# Fitting a helical minibinder to a WbuC family cupin

How does a helix grip a surface where the greasy side chains are interleaved with charged ones? That was the problem posed by this site on a cupin fold metalloprotein of the WbuC family, from Halobacteriovoraceae. Tyrosine, methionine and isoleucine offered nonpolar surface, but covering them meant approaching lysine, arginine and glutamate, which are costly to strip of water without a polar partner.

The target sequence, possibly one domain of the protein: MGAEFSKEDIVVVNKELFSSLKSKAEKEKLKRFRLCLHKDHESPIQEMIIAINHMSYVQPHRHPGGRVESYSILEGELDVFIFDEEGKIKDLITLSSQGSSRILRIENNNWHMPIAKSEWAVYHEILEGPFVKDEVVEYADWAPEQDSKNAYSYRKELYGI

The starting minibinder, 63 residues long: NEDEEYKKKLEEMLEAVKKGGVDGEFLEEAEAYAMELLENSEDEEVIDIAKELLDRILFVRAR

Predicted starting complex, target first:
Amino acid sequence: MGAEFSKEDIVVVNKELFSSLKSKAEKEKLKRFRLCLHKDHESPIQEMIIAINHMSYVQPHRHPGGRVESYSILEGELDVFIFDEEGKIKDLITLSSQGSSRILRIENNNWHMPIAKSEWAVYHEILEGPFVKDEVVEYADWAPEQDSKNAYSYRKELYGI
Amino acid sequence: NEDEEYKKKLEEMLEAVKKGGVDGEFLEEAEAYAMELLENSEDEEVIDIAKELLDRILFVRAR
Repeated sequence: MGAEFSKEDIVVVNKELFSSLKSKAEKEKLKRFRLCLHKDHESPIQEMIIAINHMSYVQPHRHPGGRVESYSILEGELDVFIFDEEGKIKDLITLSSQGSSRILRIENNNWHMPIAKSEWAVYHEILEGPFVKDEVVEYADWAPEQDSKNAYSYRKELYGI
Repeated sequence: NEDEEYKKKLEEMLEAVKKGGVDGEFLEEAEAYAMELLENSEDEEVIDIAKELLDRILFVRAR
């Protein structure tokens, strides 16, 4: 899994870190990598800096149990699709580090999928903790699995092209 | 061999799409070629390059 944990009490998130995370993400099959800023699963705030490539397919998912999640774009552009229970698009939000929309808050059972709209996107993610193993992420059955050959056709359909 | 020919052509198309300046007809041909190989090839390298080409085509078209 493409992740590391910070051991520092004070962490500066800067362009050098963005470059480092993108280099690590490029080596991952999933083309994404995260730096966890929280110390462990017990942290009331689960917090990550994520580098994601335009090629990275993130299966639509949700966080059951009423958990709050926020995305803040730090570099590039990130599209976030919001789906209804049947997998139909309810909304598409574009977060851009050079635009007006920079933060998206997602609460309780909303199906969502981030996808980099730029070559790379780097974003800050906060998820309500504590992290209870195997109960925090639910993947949508109506969408292709992470490694599916259907991921291209699915994404093409979502963009209407 | 066949698989080597497929990989070479996929890589040439991928480089062309990355370089830019290709027209819509080129993108349609590259997509069709990559989709055919993705569906029918048993060679993992052919499949991987086809996926990368398709992802790059999507990136270009979604702009």

All structures and binding outcomes here were predicted by computation, and none was measured. A script chose the edits and applied each set to the best design so far, which I call the parent.

In the starting model, binder helices 2 and 3 met a target helix carrying Y152, R155 and K156. Binder helix 3 also reached two target loops, one carrying H54 and M55, the other S118 and E119.

## The nonpolar face of helix 3

The first design, L54M+F59T, was strongly disfavored by the calculation. In the parent, binder L54 rested against target Y152, while binder F59 lay against target H54, S118 and E119. The variant could not be placed reliably, so its contacts were unknown. Threonine probably covered too little of the surface left by the ring, although the more flexible methionine may also have cost something.

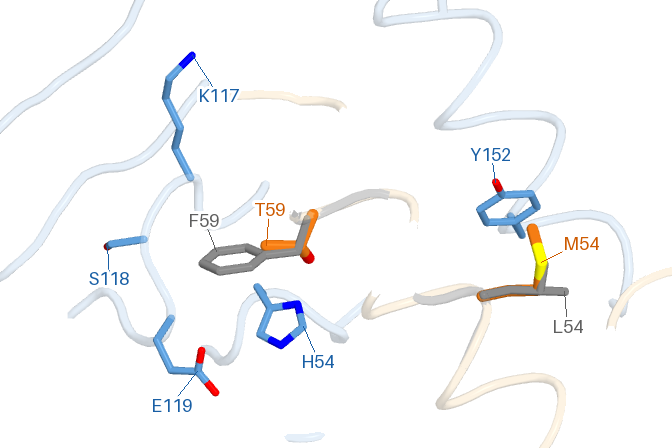
F59T and L54M laid onto the parent's pose, with old side chains in gray, new ones in orange, and target H54, K117, S118, E119 and Y152 in blue. Only one of the repeated predictions is pictured each time, with dashes for its possible hydrogen bonds; the text counts only contacts that most of the models share.

With L38E+L58Y, predicted affinity was much lower. Binder L38, on helix 2, had only grazed target K149, whereas binder L58 sat among target Y152, R155, K156 and I161. No dependable complex emerged. A tyrosine may have been too bulky for the leucine's space, but its effect could not be separated from that of the new glutamate.

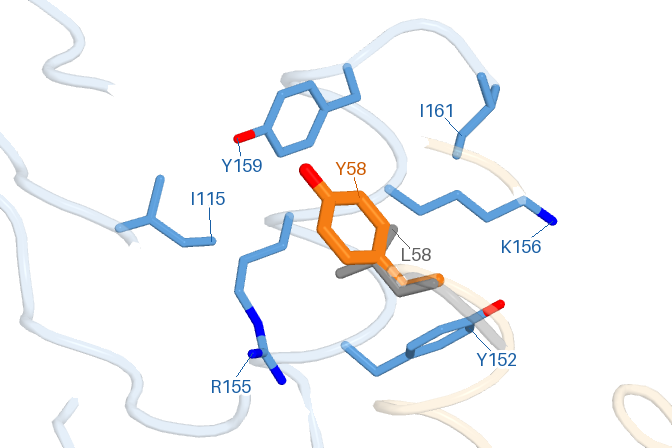
L58Y laid onto the parent's pose, with target Y152, R155, K156, Y159 and I161.

M35E+F59Y sent computed binding sharply up, and this design became the parent. Binder Y59 kept the phenylalanine's contacts with target H54, S118 and E119. On helix 2, E35 only brushed target Y152, where methionine had rested against it. Elsewhere, the backbone of binder A62 gained a hydrogen bond to target K117, and binder L58 lost contact with target I161.

Tyrosine plausibly suited these polar loops by keeping the ring and adding a hydroxyl, and glutamate may have suited the nearby target lysines. The modest contact changes did not really explain so large a gain, and neither edit was tested alone.

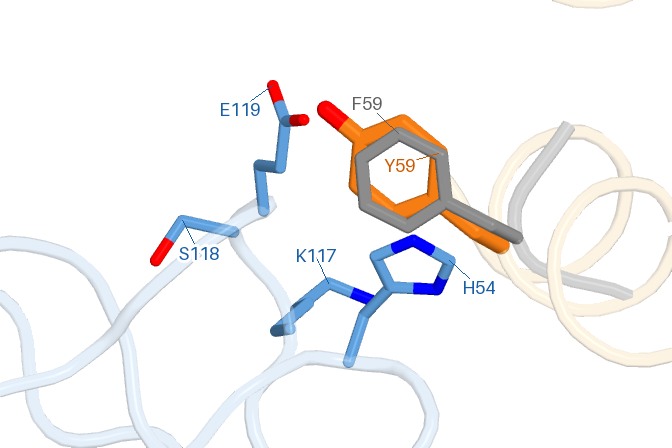
F59Y beside target H54, K117, S118 and E119.

L38R+Y59A was far less likely to bind, by the model. In the new parent, binder L38 lay against target K149 and hydrogen bonded to it through the backbone. The variant had no trustworthy pose. Alanine removed the ring that had met target H54, S118 and E119, and arginine brought positive charge toward a lysine, so either edit could have hurt.

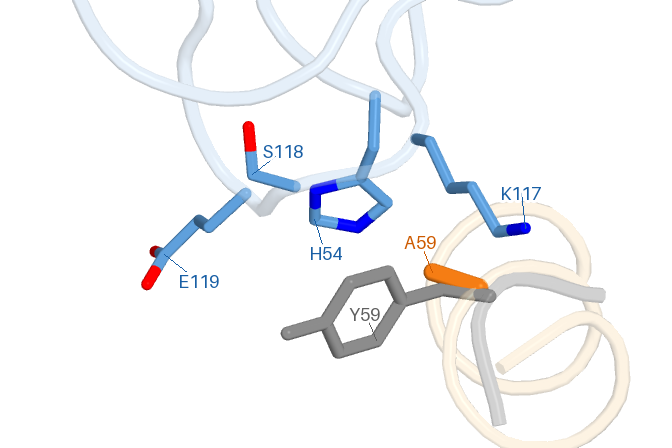
Y59A with target H54, K117, S118 and E119.

For R56M+Y59L, computed binding went steeply down. Binder R56 had touched target H54 and formed a salt bridge with target E119, both also neighbors of binder Y59. The prediction did not settle on a reliable arrangement. Methionine could not supply the charge, and leucine, though hydrophobic, may have been a poor substitute for a flat ring.

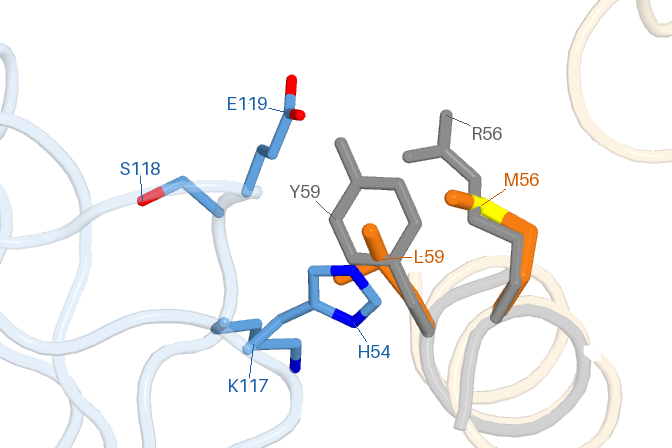
Y59L and R56M near target H54, K117, S118 and E119.

The calculation heavily disfavored E52D+L58Q. Binder E52 had leaned on target M55, and binder L58 on target Y152, R155 and K156. With no credible pose to inspect, I could only infer that glutamine put a polar amide where the target's ring and long side-chain stems preferred hydrocarbon. Aspartate also had less reach toward the methionine.

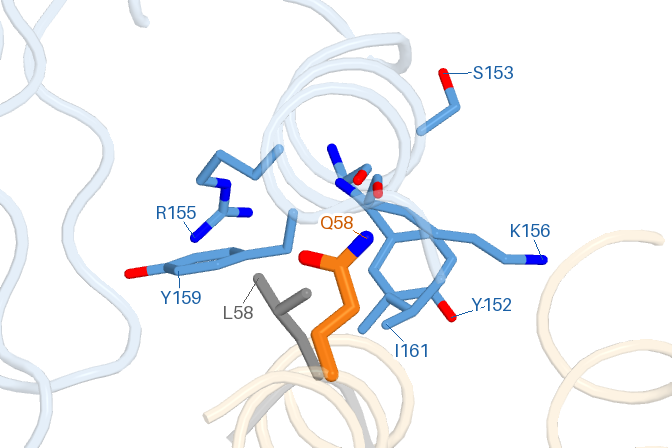
L58Q laid onto the parent's pose, among target Y152, R155, K156, Y159 and I161.

## The salt bridges and their neighbors

E31D+R56K gave a much lower predicted affinity, although both charges were conserved. Binder D31, on helix 2, kept the glutamate's hydrogen bond and packing with target Y152 and its salt bridge with target K156. Binder K56, however, scarcely reached target H54 and lacked the arginine's bridge to target E119.

Binder E35 gained contact with target Y152 and a bridge to target K156, but binder E52 left target M55, and binder A62 lost its hydrogen bond to target K117. The local changes pointed more toward R56K, suggesting that arginine's reach and flat guanidinium group mattered beyond its charge.

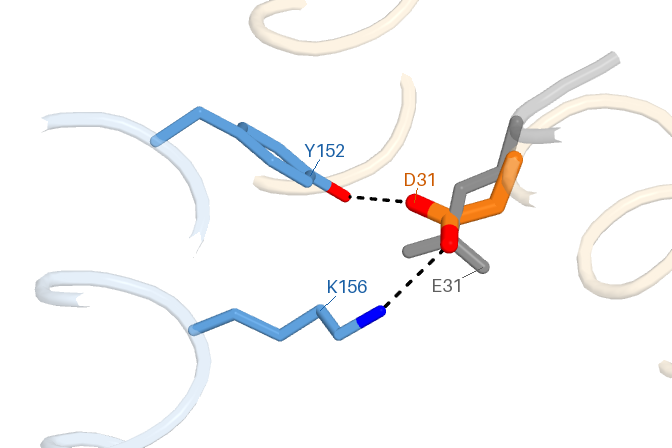
E31D with target Y152 and K156.

L54A+Y59H made the binder much less likely to bind, by the model. The parent's leucine had met target Y152, and its tyrosine target H54, S118 and E119, but the variant's placement was too uncertain to read. Alanine offered less nonpolar surface, and histidine's smaller, more polar ring may not have replaced tyrosine's.

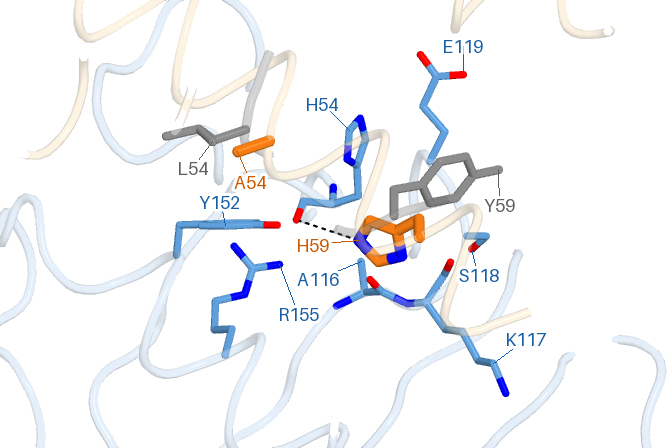
Y59H and L54A with target H54, S118, E119, Y152 and R155.

D55G+R63Q was favored by the calculation and became the parent. Binder D55 had touched target M55 and formed a salt bridge with target R155. Glycine gave those up and made a backbone hydrogen bond to target H54. At the binder's C terminus, R63 had merely skimmed target K117, whereas Q63 hydrogen bonded to that residue's backbone.

Further back along helix 3, binder D48 gained a salt bridge with target K29, and binder K51 a hydrogen bond to the backbone of target D147. Binder E35 also settled against target Y152, while binder A62 lost contact with target Y159. Glycine usually costs helix stability, but removing a side chain may have let this helix seat better. Removing a positive charge near target K117 could also have helped.

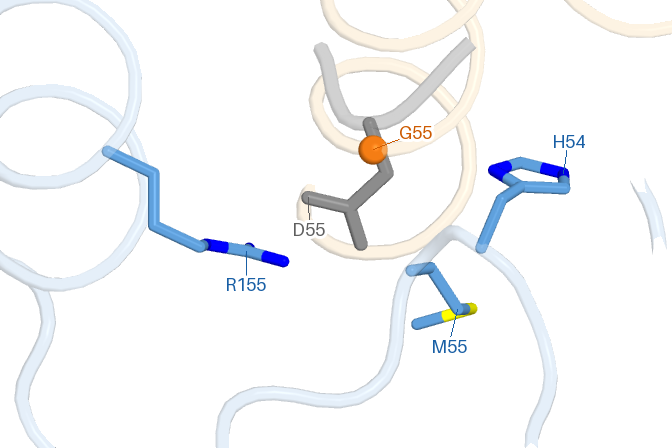
D55G beside target H54, M55 and R155.

## Around the target's Y152 helix

Predicted affinity was lower for L58F+A62I. Binder F58 kept the leucine's contacts with target Y152 and R155, lost target K156, and reached target Y159 and I161. Binder I62 retained the backbone hydrogen bond to target K117 and added packing against that lysine and target Y159. Meanwhile, binder R61 lost a hydrogen bond to target Y152. The added bulk may have disturbed the fit even as it touched more of the target.

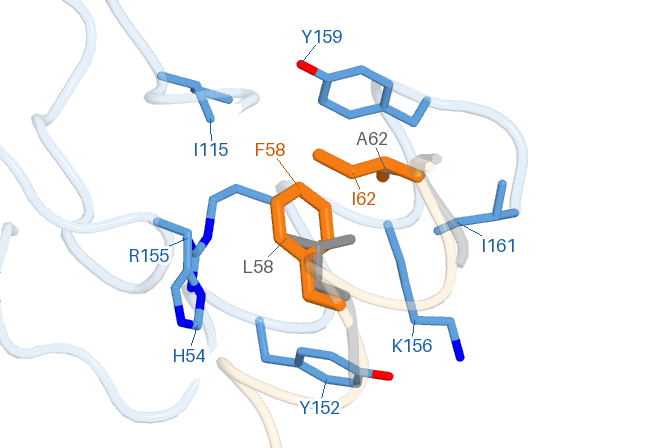
L58F and A62I with target Y152, R155, K156, Y159 and I161.

With E31D+R56W, computed binding fell a long way. In the parent, binder E31 engaged target Y152 and K156, and binder R56 hydrogen bonded to target H54 while bridging to target E119. No reliable complex was predicted. Tryptophan could not replace that ion pair, and the shorter acid may have added to the loss.

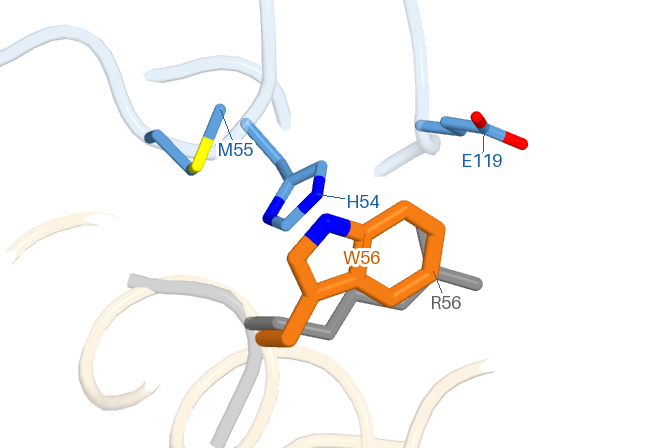
R56W near target H54, M55 and E119.

L54V+I57F was strongly disfavored by the calculation. Binder V54 still met target Y152, and binder F57 now lay against that ring, which isoleucine had hardly reached. Binder E35 gained a bridge to target K156, and the backbone of binder S41 a hydrogen bond to target K149.

In exchange, the binder lost its L38 packing with target K149, its R56 bridge to target E119 and its R61 hydrogen bond to target Y152. The new shapes may have shifted the helices, and valine, branched close to the backbone, is also a poorer helix former than leucine.

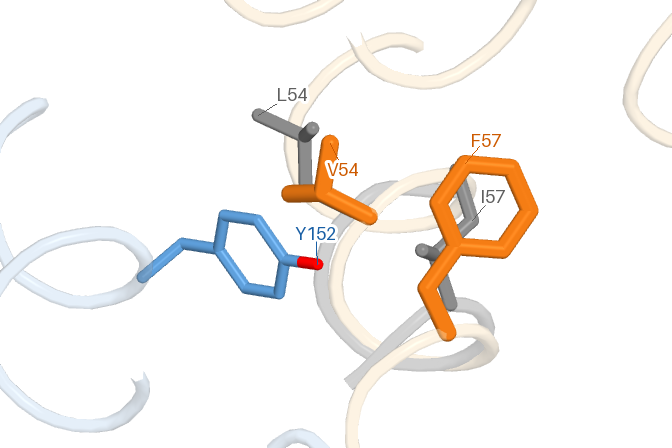
L54V and I57F beside target Y152.

E31Q+E35M came out far less likely to bind, by the model. Both binder glutamates had touched target Y152, with E31 also hydrogen bonding to it and pairing with target K156. The variant gave no pose worth interpreting. Since methionine at binder position 35 had been compatible with the starting interface, I suspected the lost salt bridge, or the combined loss of negative charge beside a basic patch.

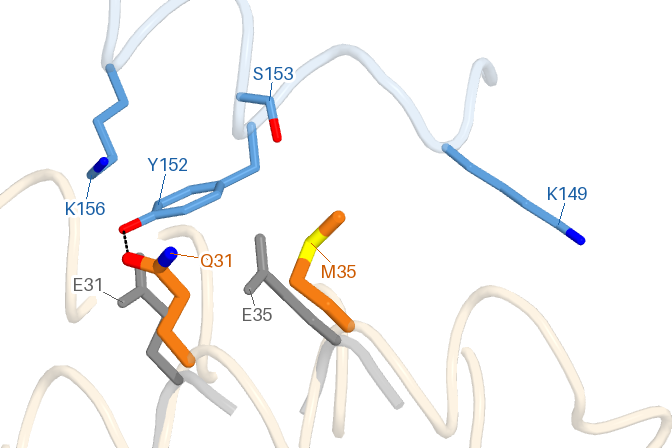
E31Q and E35M with target K149, Y152, S153 and K156.

For E52T+L54V, predicted affinity was far lower. Binder T52 kept contact with target M55 and removed a close approach between the old glutamate and target E26, while binder V54 still touched target Y152. However, binder L38 lost both its packing and its backbone hydrogen bond with target K149, and binder R61 lost its bond to target Y152. Both valine designs thus loosened the same neighboring contacts, hinting that leucine helped position the helices.

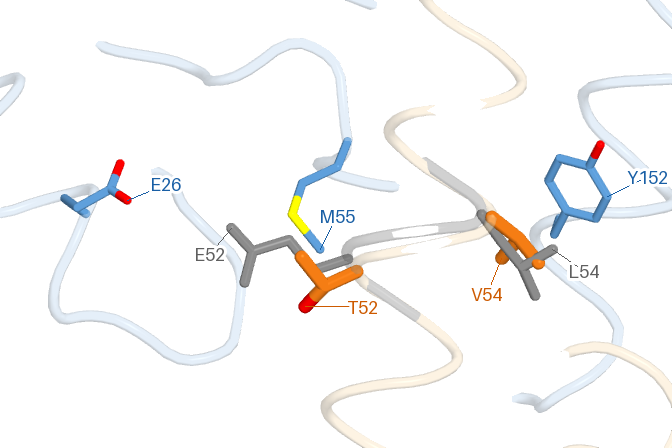
E52T and L54V with target E26, M55 and Y152.

## The flanking lysines and the center of the site

Computed binding went up with E39M+A62I, and this design became the parent. On helix 2, binder M39 lay against target K149, which glutamate had only grazed. Binder I62 again kept the backbone hydrogen bond to target K117 and added packing with target K117 and Y159. Binder Y59 also reached target K117, although binder L58 lost target K156 and binder R61 lost its bond to target Y152.

Both new side chains plausibly used the hydrocarbon stems of lysines as nonpolar surface. A62I had appeared earlier on the same parent alongside L58F, so the partner edit made the difference between those designs, and the isoleucine's own contribution remained unknown.

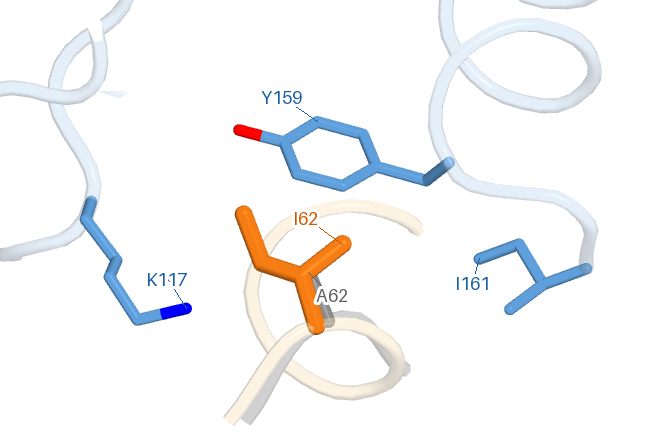
A62I with target K117, Y159 and I161.

R56F+L58S was heavily disfavored by the calculation. Binder R56 had contacted target H54 and bridged to target E119, and binder L58 had rested on target Y152 and R155. The variant could not be positioned with any certainty. Losing an ion pair while shrinking a central hydrophobe to a small polar residue probably weakened the hold on both the loops and the helix.

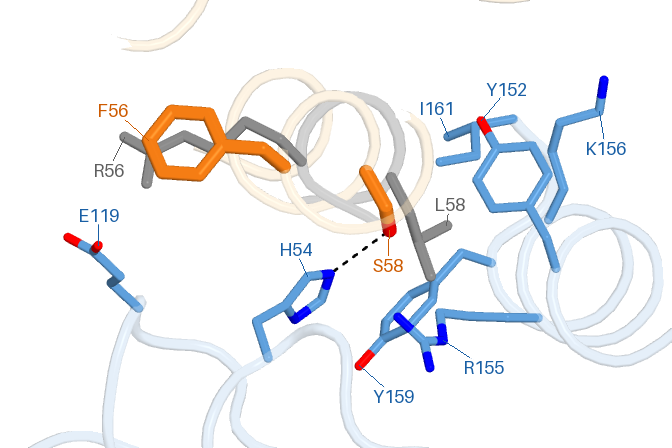
L58S and R56F with target H54, E119, Y152 and R155.

## The whole interface

The best design overall carried M35E+E39M+D55G+F59Y+A62I+R63Q. Its predicted affinity was much higher than the starting design's, and its interface was modelled with confidence.

Its sequence: NEDEEYKKKLEEMLEAVKKGGVDGEFLEEAEAYAEELLMNSEDEEVIDIAKELLGRILYVRIQ

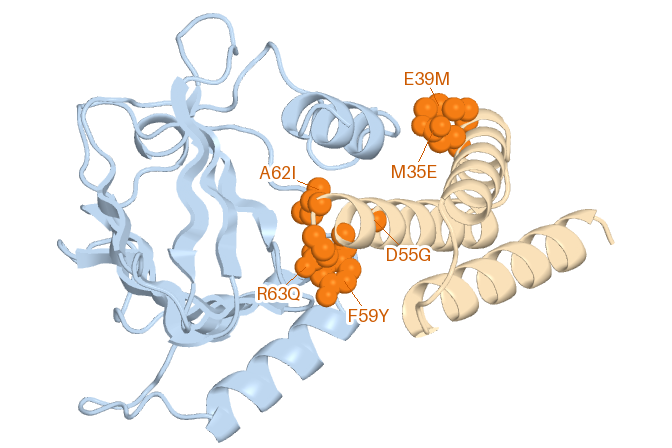
The whole final complex, with the target in pale blue, the binder in pale orange and side chains that differ from the start as orange spheres.

The predictions favored a binder whose helix 3 carried leucines at positions 54 and 58 against target Y152, and a six-membered aromatic ring at 59, tyrosine in the best design, against target H54 and the K117 to E119 loop. Beside these they favored long charged side chains, with binder E31 paired to target K156 and binder R56 to target E119. The favored combinations also included glycine at binder position 55, glutamate at 35, nonpolar side chains at 38, 39 and 62 along the target's lysines, and a neutral hydrogen bonding residue at 63.

The changes to avoid, going by the model, were smaller or nonaromatic residues at binder position 59, polar or aromatic residues at 58, and replacements for binder E31, L54 or R56, even conservative ones. Because every edit came paired with another, these preferences were inferences, firmest where different substitutions at one position all lowered predicted binding.